Designing a minibinder against an ArsR/SmtB family transcription factor from Paracoccaceae

Target: MSHQHDTVFRSLSDPTRRAIFERLCLDGAQNVLALTEHAGISQPAVSKHLAVLKQAGLVSGRQEGRQTRYVANVEALAPLVDWTRTMSRFWDAKLDDLDDLLKRMDQ

Starting minibinder: MNKEKIEKIKKRLRTIKEQFQLLIFILSLLISSISSSSSSDDDDDDDDTTTTTFSDTASAYTIAERDMNRLDKIEDKAAKIEAKKEKQ

All structures and binding effects here are computational predictions, with no experimental measurements behind them.

Q: What does the binder swap A60W do? A60, in helix 2, rests against the target's V81 and T84.

A: It is predicted to be strongly deleterious, and the mutant cannot be placed reliably on the target. Tryptophan probably does not fit where alanine lets the helices sit close. The starting design remains the current lead, the base for further swaps.

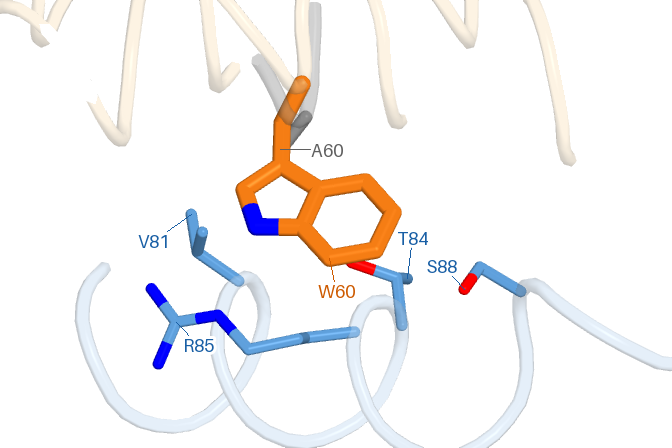
A60W near target V81, T84, R85 and S88, with the old side chain gray, the new one orange and target residues blue. Here and below, any dashes link polar atoms that lie close in one sampled model; the text goes by what most predictions agree on, which may be fewer bonds.

Q: How does I9T+R70K+K77E fare? I9, in helix 1, touches target L101 and L102. In helix 2, R70 meets target L95 and pairs with D96, while K77 pairs with target D99.

A: This mutant is a far poorer predicted binder, with no dependable binding geometry. Threonine offers less hydrophobic surface, lysine has less reach than arginine, and glutamate may repel target D99. Any of these could contribute.

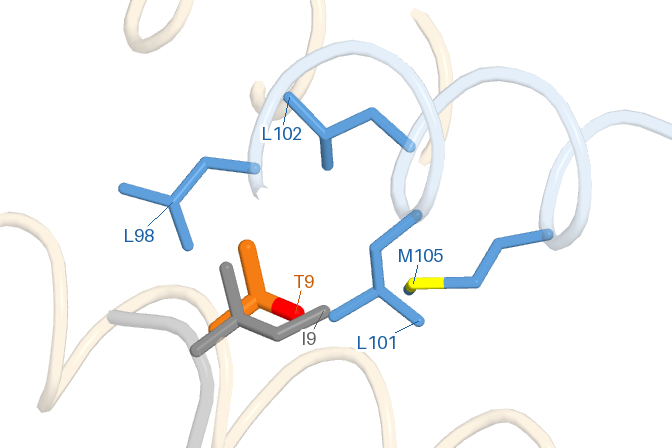
I9T beside target L98, L101, L102 and M105.

Q: What about I9Y+L71I+K84F? I9 lies against target L101 and L102, L71 touches target L95, and K84 forms a salt bridge with target D106.

A: The combination is predicted to be neutral and is not kept. Y9 adds target L98 and M105 and hydrogen-bonds to the L98 backbone. I71 still meets target L95, while F84 has no lasting partner. Gains at position 9 may offset the lost salt bridge.

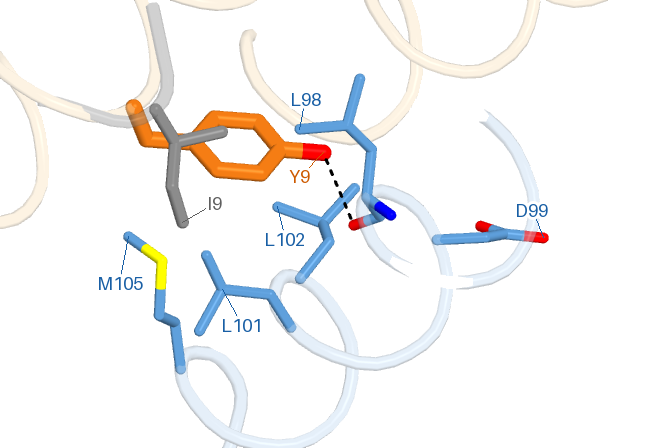
I9Y among target L98, D99, L101, L102 and M105.

Q: What follows from F20K+L22N+I63L+D67Y? In helix 1, F20 touches target W91, and L22 touches target F9, L12 and R18. In helix 2, I63 meets target R85 and S88, and D67 lies against target L95, near the like charge of D92.

A: The mutant underperforms badly in silico. K20 and L63 keep their partners and Y67 adds target W91, but N22 retains only target F9. Putting polar side chains against hydrophobic surface at positions 20 and 22 is a plausible cost.

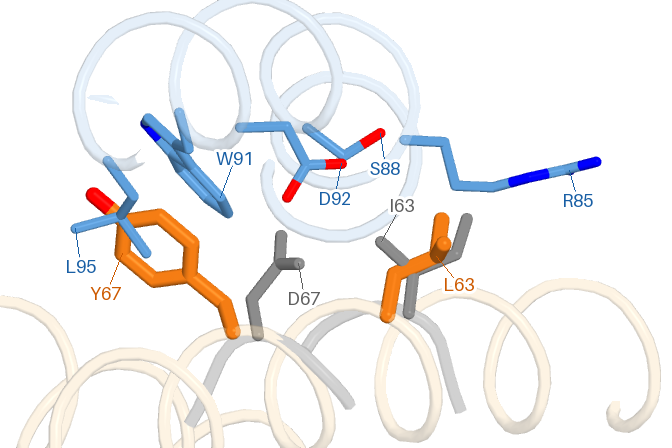
D67Y and I63L with target R85, S88, W91, D92 and L95.

Q: How does N2M+K5W+L22W+D67F compare? N2 grazes target M105 and K5 rests on it. L22 contacts target F9, L12 and R18, and D67 sits by target D92 and L95.

A: These swaps are computed to be unfavorable together. M2 settles against target M105 as W5 loosens from it, and F67 reaches target W91. Binder W22 and I26 both lose target F9, and binder F25 loses target R18, suggesting that the bulky tryptophan disturbs its neighbors.

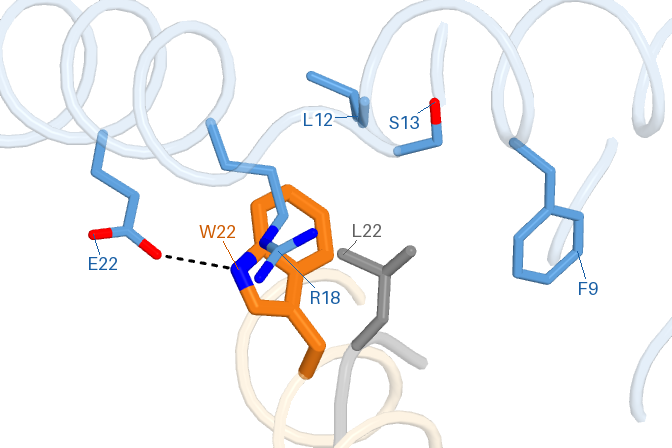
L22W beside target F9, L12, S13, R18 and E22.

Q: What happens with D56N? D56, in helix 2, forms a salt bridge with target R85.

A: The swap is predicted to be neutral, so D56 stays. Asparagine still lies against target R85 and hydrogen-bonds to it, so a polar partner seems sufficient without the charge.

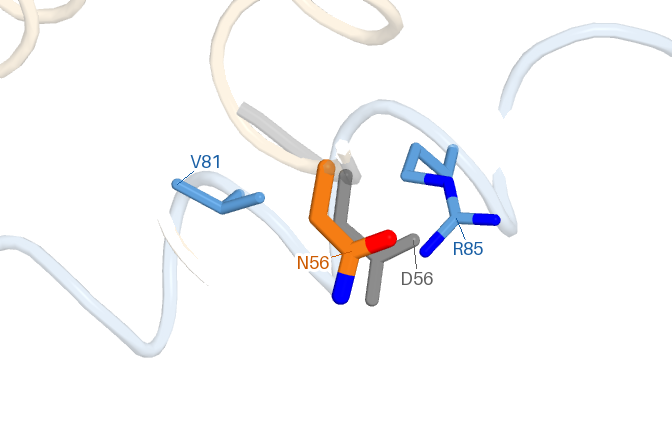
D56N near target V81 and R85.

Q: And S33T+D56N+L71Y+I74M? S33 touches target V74, D56 pairs with target R85, L71 meets target L95, and I74 contacts target L95 and D99.

A: The result is a poorer predicted binder. T33, N56 and Y71 keep their partners, and M74 adds target L98 and L102. These contacts do not explain the decline, though D56N made little difference alone, which points toward the other swaps.

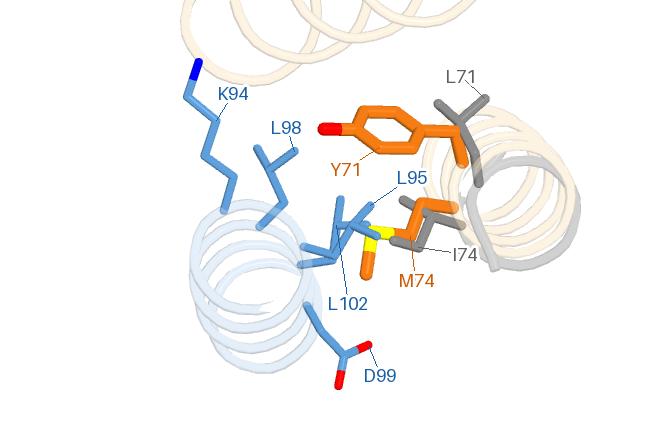
I74M and L71Y with target K94, L95, L98, D99 and L102.

Q: What is the effect of K5H? K5, near the start of helix 1, leans on target M105.

A: Predicted binding is essentially unchanged, and the swap is not kept. Histidine touches the same methionine, so this edge position probably does not need lysine specifically.

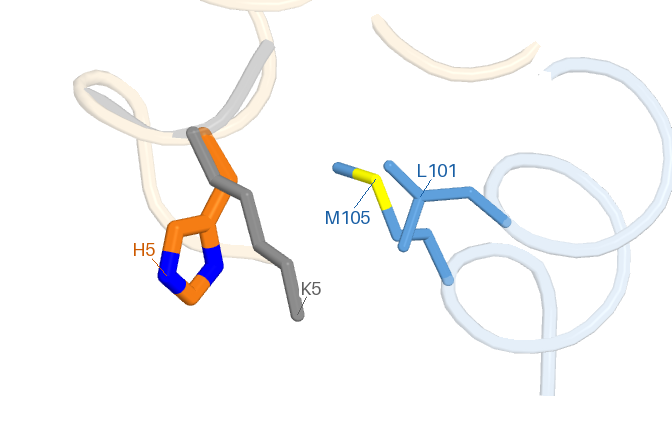
K5H beside target L101 and M105.

Q: What does Q19M do? Q19, in helix 1, only brushes target F9.

A: It is predicted to be beneficial, and this mutant becomes the current lead. M19 nestles against target F9, W83 and W91, while binder I16 gains target W91 and binder L23 gives it up. A flexible, nonpolar side chain likely suits this aromatic cluster better than an amide.

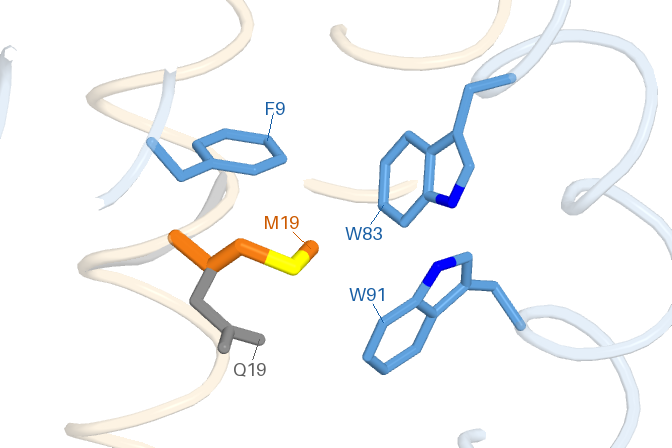
Q19M among target F9, W83 and W91.

Q: How does R70T fare? R70 lies along target L95 and D96 and forms a salt bridge with the aspartate.

A: The swap is computed to be highly unfavorable, leaving the binder's placement uncertain. Short, uncharged threonine probably can neither cover the leucine nor reach the acid. Made alone, this swap shows that position 70 matters to the prediction.

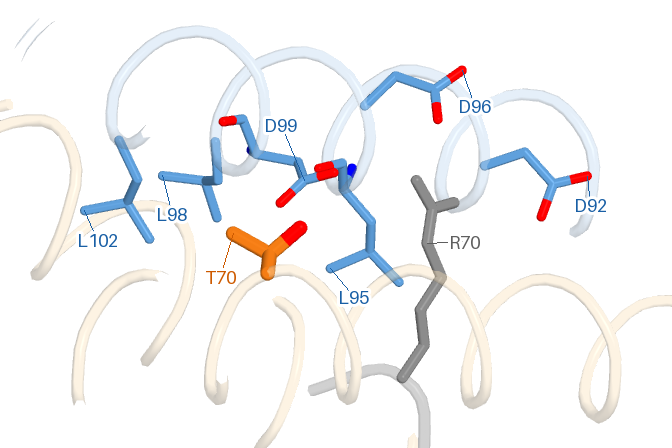
R70T, overlaid on the earlier design's pose, with target D92, L95, D96, L98, D99 and L102.

Q: What about F25L+L30V+A60K? In helix 1, F25 lies on target R18 and E22, and L30 on target L77. A60 faces target V81, T84 and R85.

A: This is a much poorer predicted binder, and no trustworthy complex emerges. The smaller L25 and V30 may cover less surface, while K60 brings bulk and positive charge near target R85. Crowding would fit A60W too, but the swaps cannot be separated here.

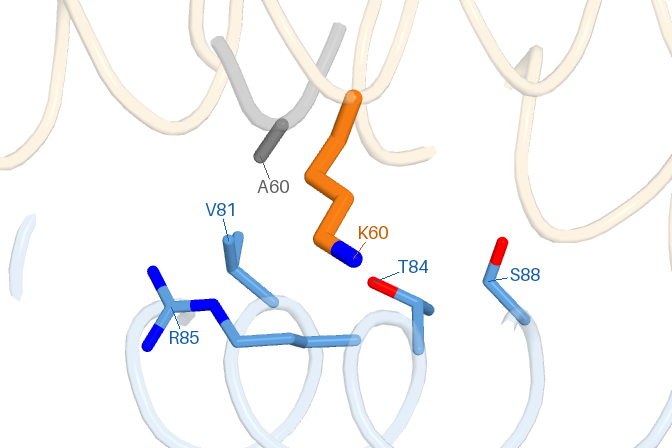
A60K near target V81, T84, R85 and S88.

Q: What comes of R12T+I74L+K77M? In the current lead, R12 has no stable target partner, I74 touches target L95, and K77 pairs with target D99.

A: The mutant outperforms in silico, and all its swaps are carried forward. T12 skims target L98, L74 spreads over target L95, D99 and L102, and M77 meets target L102 and K103. Broader nonpolar contact may outweigh the lost salt bridge. Yet M74 also broadened contact in a mutant that lost ground, so that alone is no guarantee.

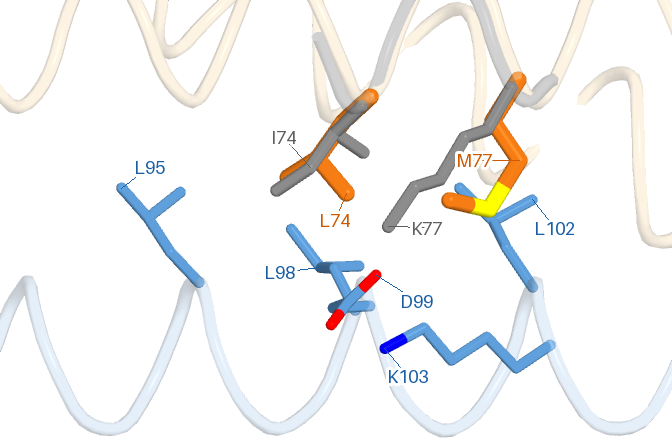
I74L and K77M along target L95, L98, D99, L102 and K103.

Q: What does T52P change? T52, near the start of helix 2, touches target V81.

A: Its computed effect is neutral, and T52 stays. Proline keeps target V81 and adds A78. It is probably tolerated because a helix's first turn has less need for a backbone amide hydrogen.

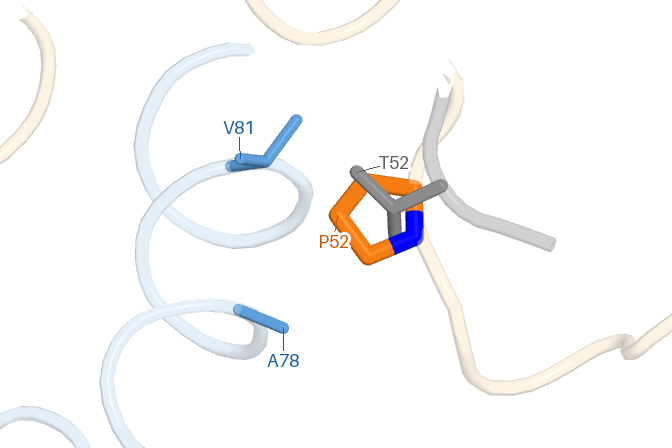
T52P beside target A78 and V81.

Q: How does F25A+D56V+K84L compare? F25 covers target R18 and E22, while D56 and K84 form salt bridges with target R85 and D106, respectively.

A: The set is predicted to be severely deleterious, with no reliable docking. Earlier neutral mutants gave up each salt bridge, which casts suspicion on the lost F25 ring. However, valine cannot hydrogen-bond through its side chain as N56 did, so D56V may also contribute.

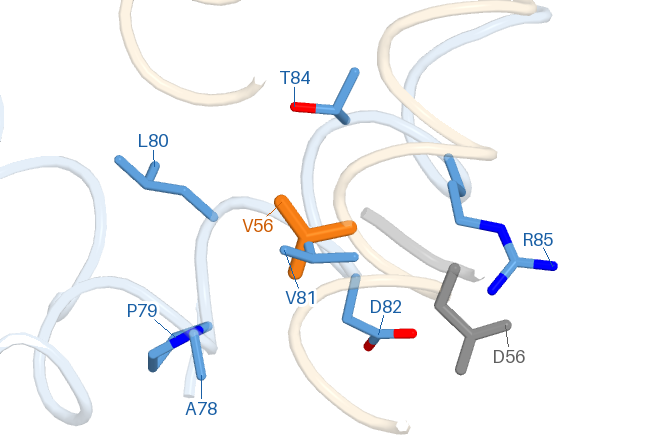
D56V, overlaid on the earlier design's pose, with target A78, P79, L80, V81, D82, T84 and R85.

Q: What happens with L22K+L23I+K84E? L22 touches target F9 and L12, L23 touches target F9, L80 and T84, and K84 pairs with target D106.

A: The mutant underperforms by a wide margin in silico, and its position on the target is unresolved. K22 would put a charge on a hydrophobic patch near target R18, I23 branches closer to the backbone, and E84 may repel target D106. Their individual shares are unknown.

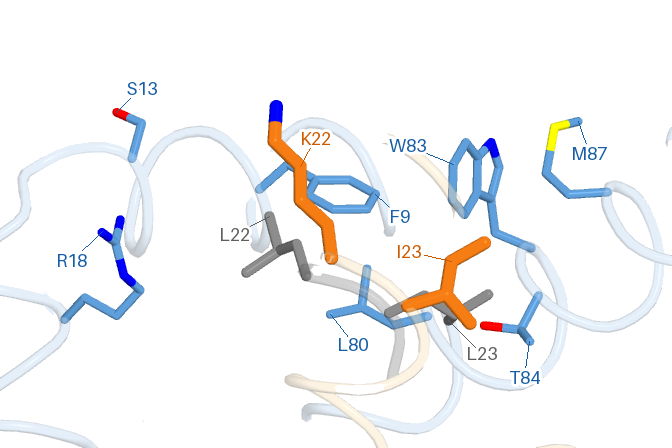
L23I and L22K with target F9, S13, R18, L80, W83, T84 and M87.

Q: And L13I+L30Y+D67H+I81V? L13 brushes target L98, and L30 rests on target L77. D67 sits by target L95 and the like-charged D92, and I81 meets target L102 and D106.

A: This is a better predicted binder and becomes the current lead. Y30 spans target V74, L77, A78 and V81. H67 hydrogen-bonds to target S88 and touches W91 and D92, and binder R70 gains a salt bridge to target D92. I13 remains marginal, while V81 of the binder meets target M105 and D106.

Wider coverage at position 30 and relief of repulsion at 67 are plausible reasons, though neither is isolated. Y67 and F67 also removed the charge, but in mutants with poorer predictions.

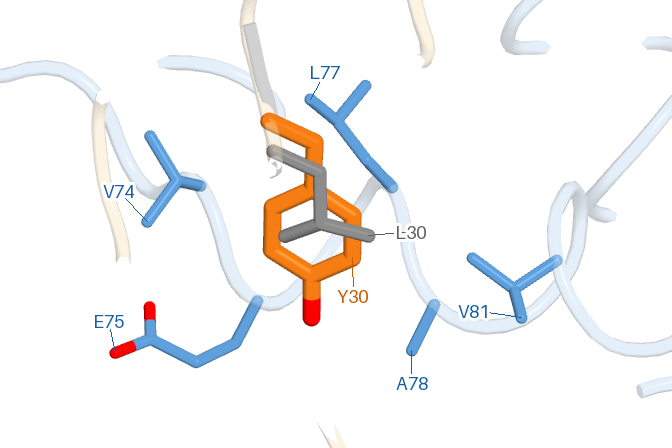
L30Y with target V74, E75, L77, A78 and V81.

Q: What does I16D+L22V+L23E+L27Q do? All lie in helix 1. I16 touches target W91 and K94, and L22 touches target F9, L12, S13 and R18. L23 meets target F9, L80 and T84, and L27 meets target V81.

A: The combination is computed to be very unfavorable and is dropped. D16 forms a salt bridge with target K94, and E23 and Q27 hydrogen-bond to target T84. However, E23 loses target F9 and L80, and V22 loses target S13 and R18. The new polar bonds probably cannot repay the lost hydrophobic contact and the cost of shedding water.

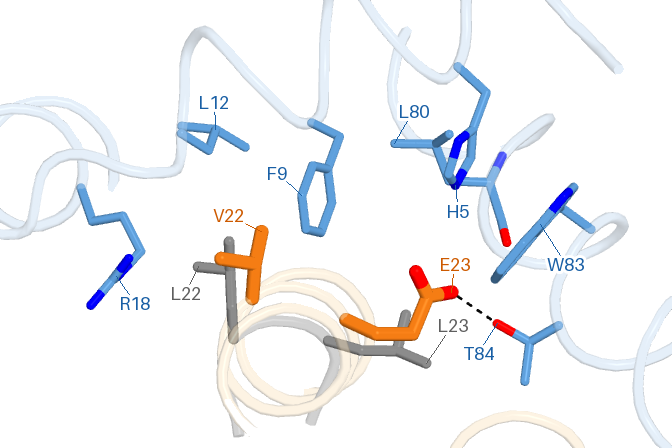
L22V and L23E with target H5, F9, L12, R18, L80, W83 and T84.

The best design overall carries R12T+L13I+Q19M+L30Y+D67H+I74L+K77M+I81V. It is a far better predicted binder than the start, and its interface is modelled with confidence.

Final minibinder: MNKEKIEKIKKTIRTIKEMFQLLIFILSLYISSISSSSSSDDDDDDDDTTTTTFSDTASAYTIAERHMNRLDKLEDMAAKVEAKKEKQ

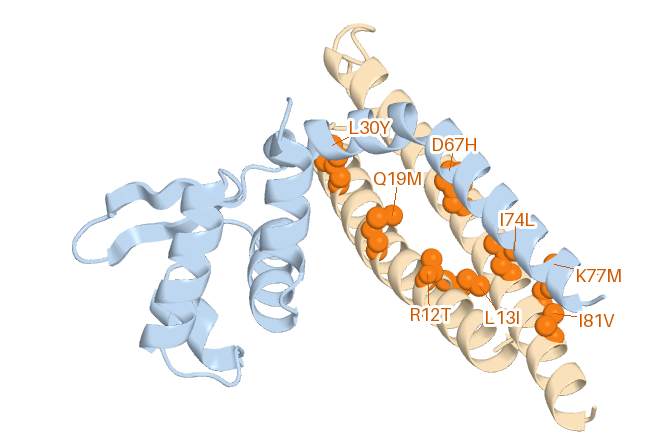
The whole final complex, with the target pale blue, the binder pale orange and side chains that differ from the start as orange spheres.

For this target, the predictions favor a largely hydrophobic face on binder helix 1. Methionine at position 19 suits target F9, W83 and W91, and is the only gain traced to a single swap. Around it, binder I16, F20, L22, L23 and I26 cover a surface that includes target F9, L12, L77, L80 and W91. Binder F25 lies over target R18 and E22, and binder Y30 over the stretch from target V74 to V81.

On helix 2, the predictions favor a small residue at 60, against target V81 and T84, and arginine at 70, reaching target D92 and D96. Aspartate or asparagine serves at 56, opposite target R85. With less certainty, they favor histidine at 67, near target S88, and nonpolar residues at 74 and 77, over target L102. Binder positions 5 and 52 tolerate the swaps tried.

The clearest things to avoid are great bulk at 60 and a short, uncharged residue at 70. Evidence from combined swaps also argues against charged or polar residues in the hydrophobic face of helix 1, replacing L22, shrinking F25, and placing acids at 77 or 84, opposite target D99 and D106.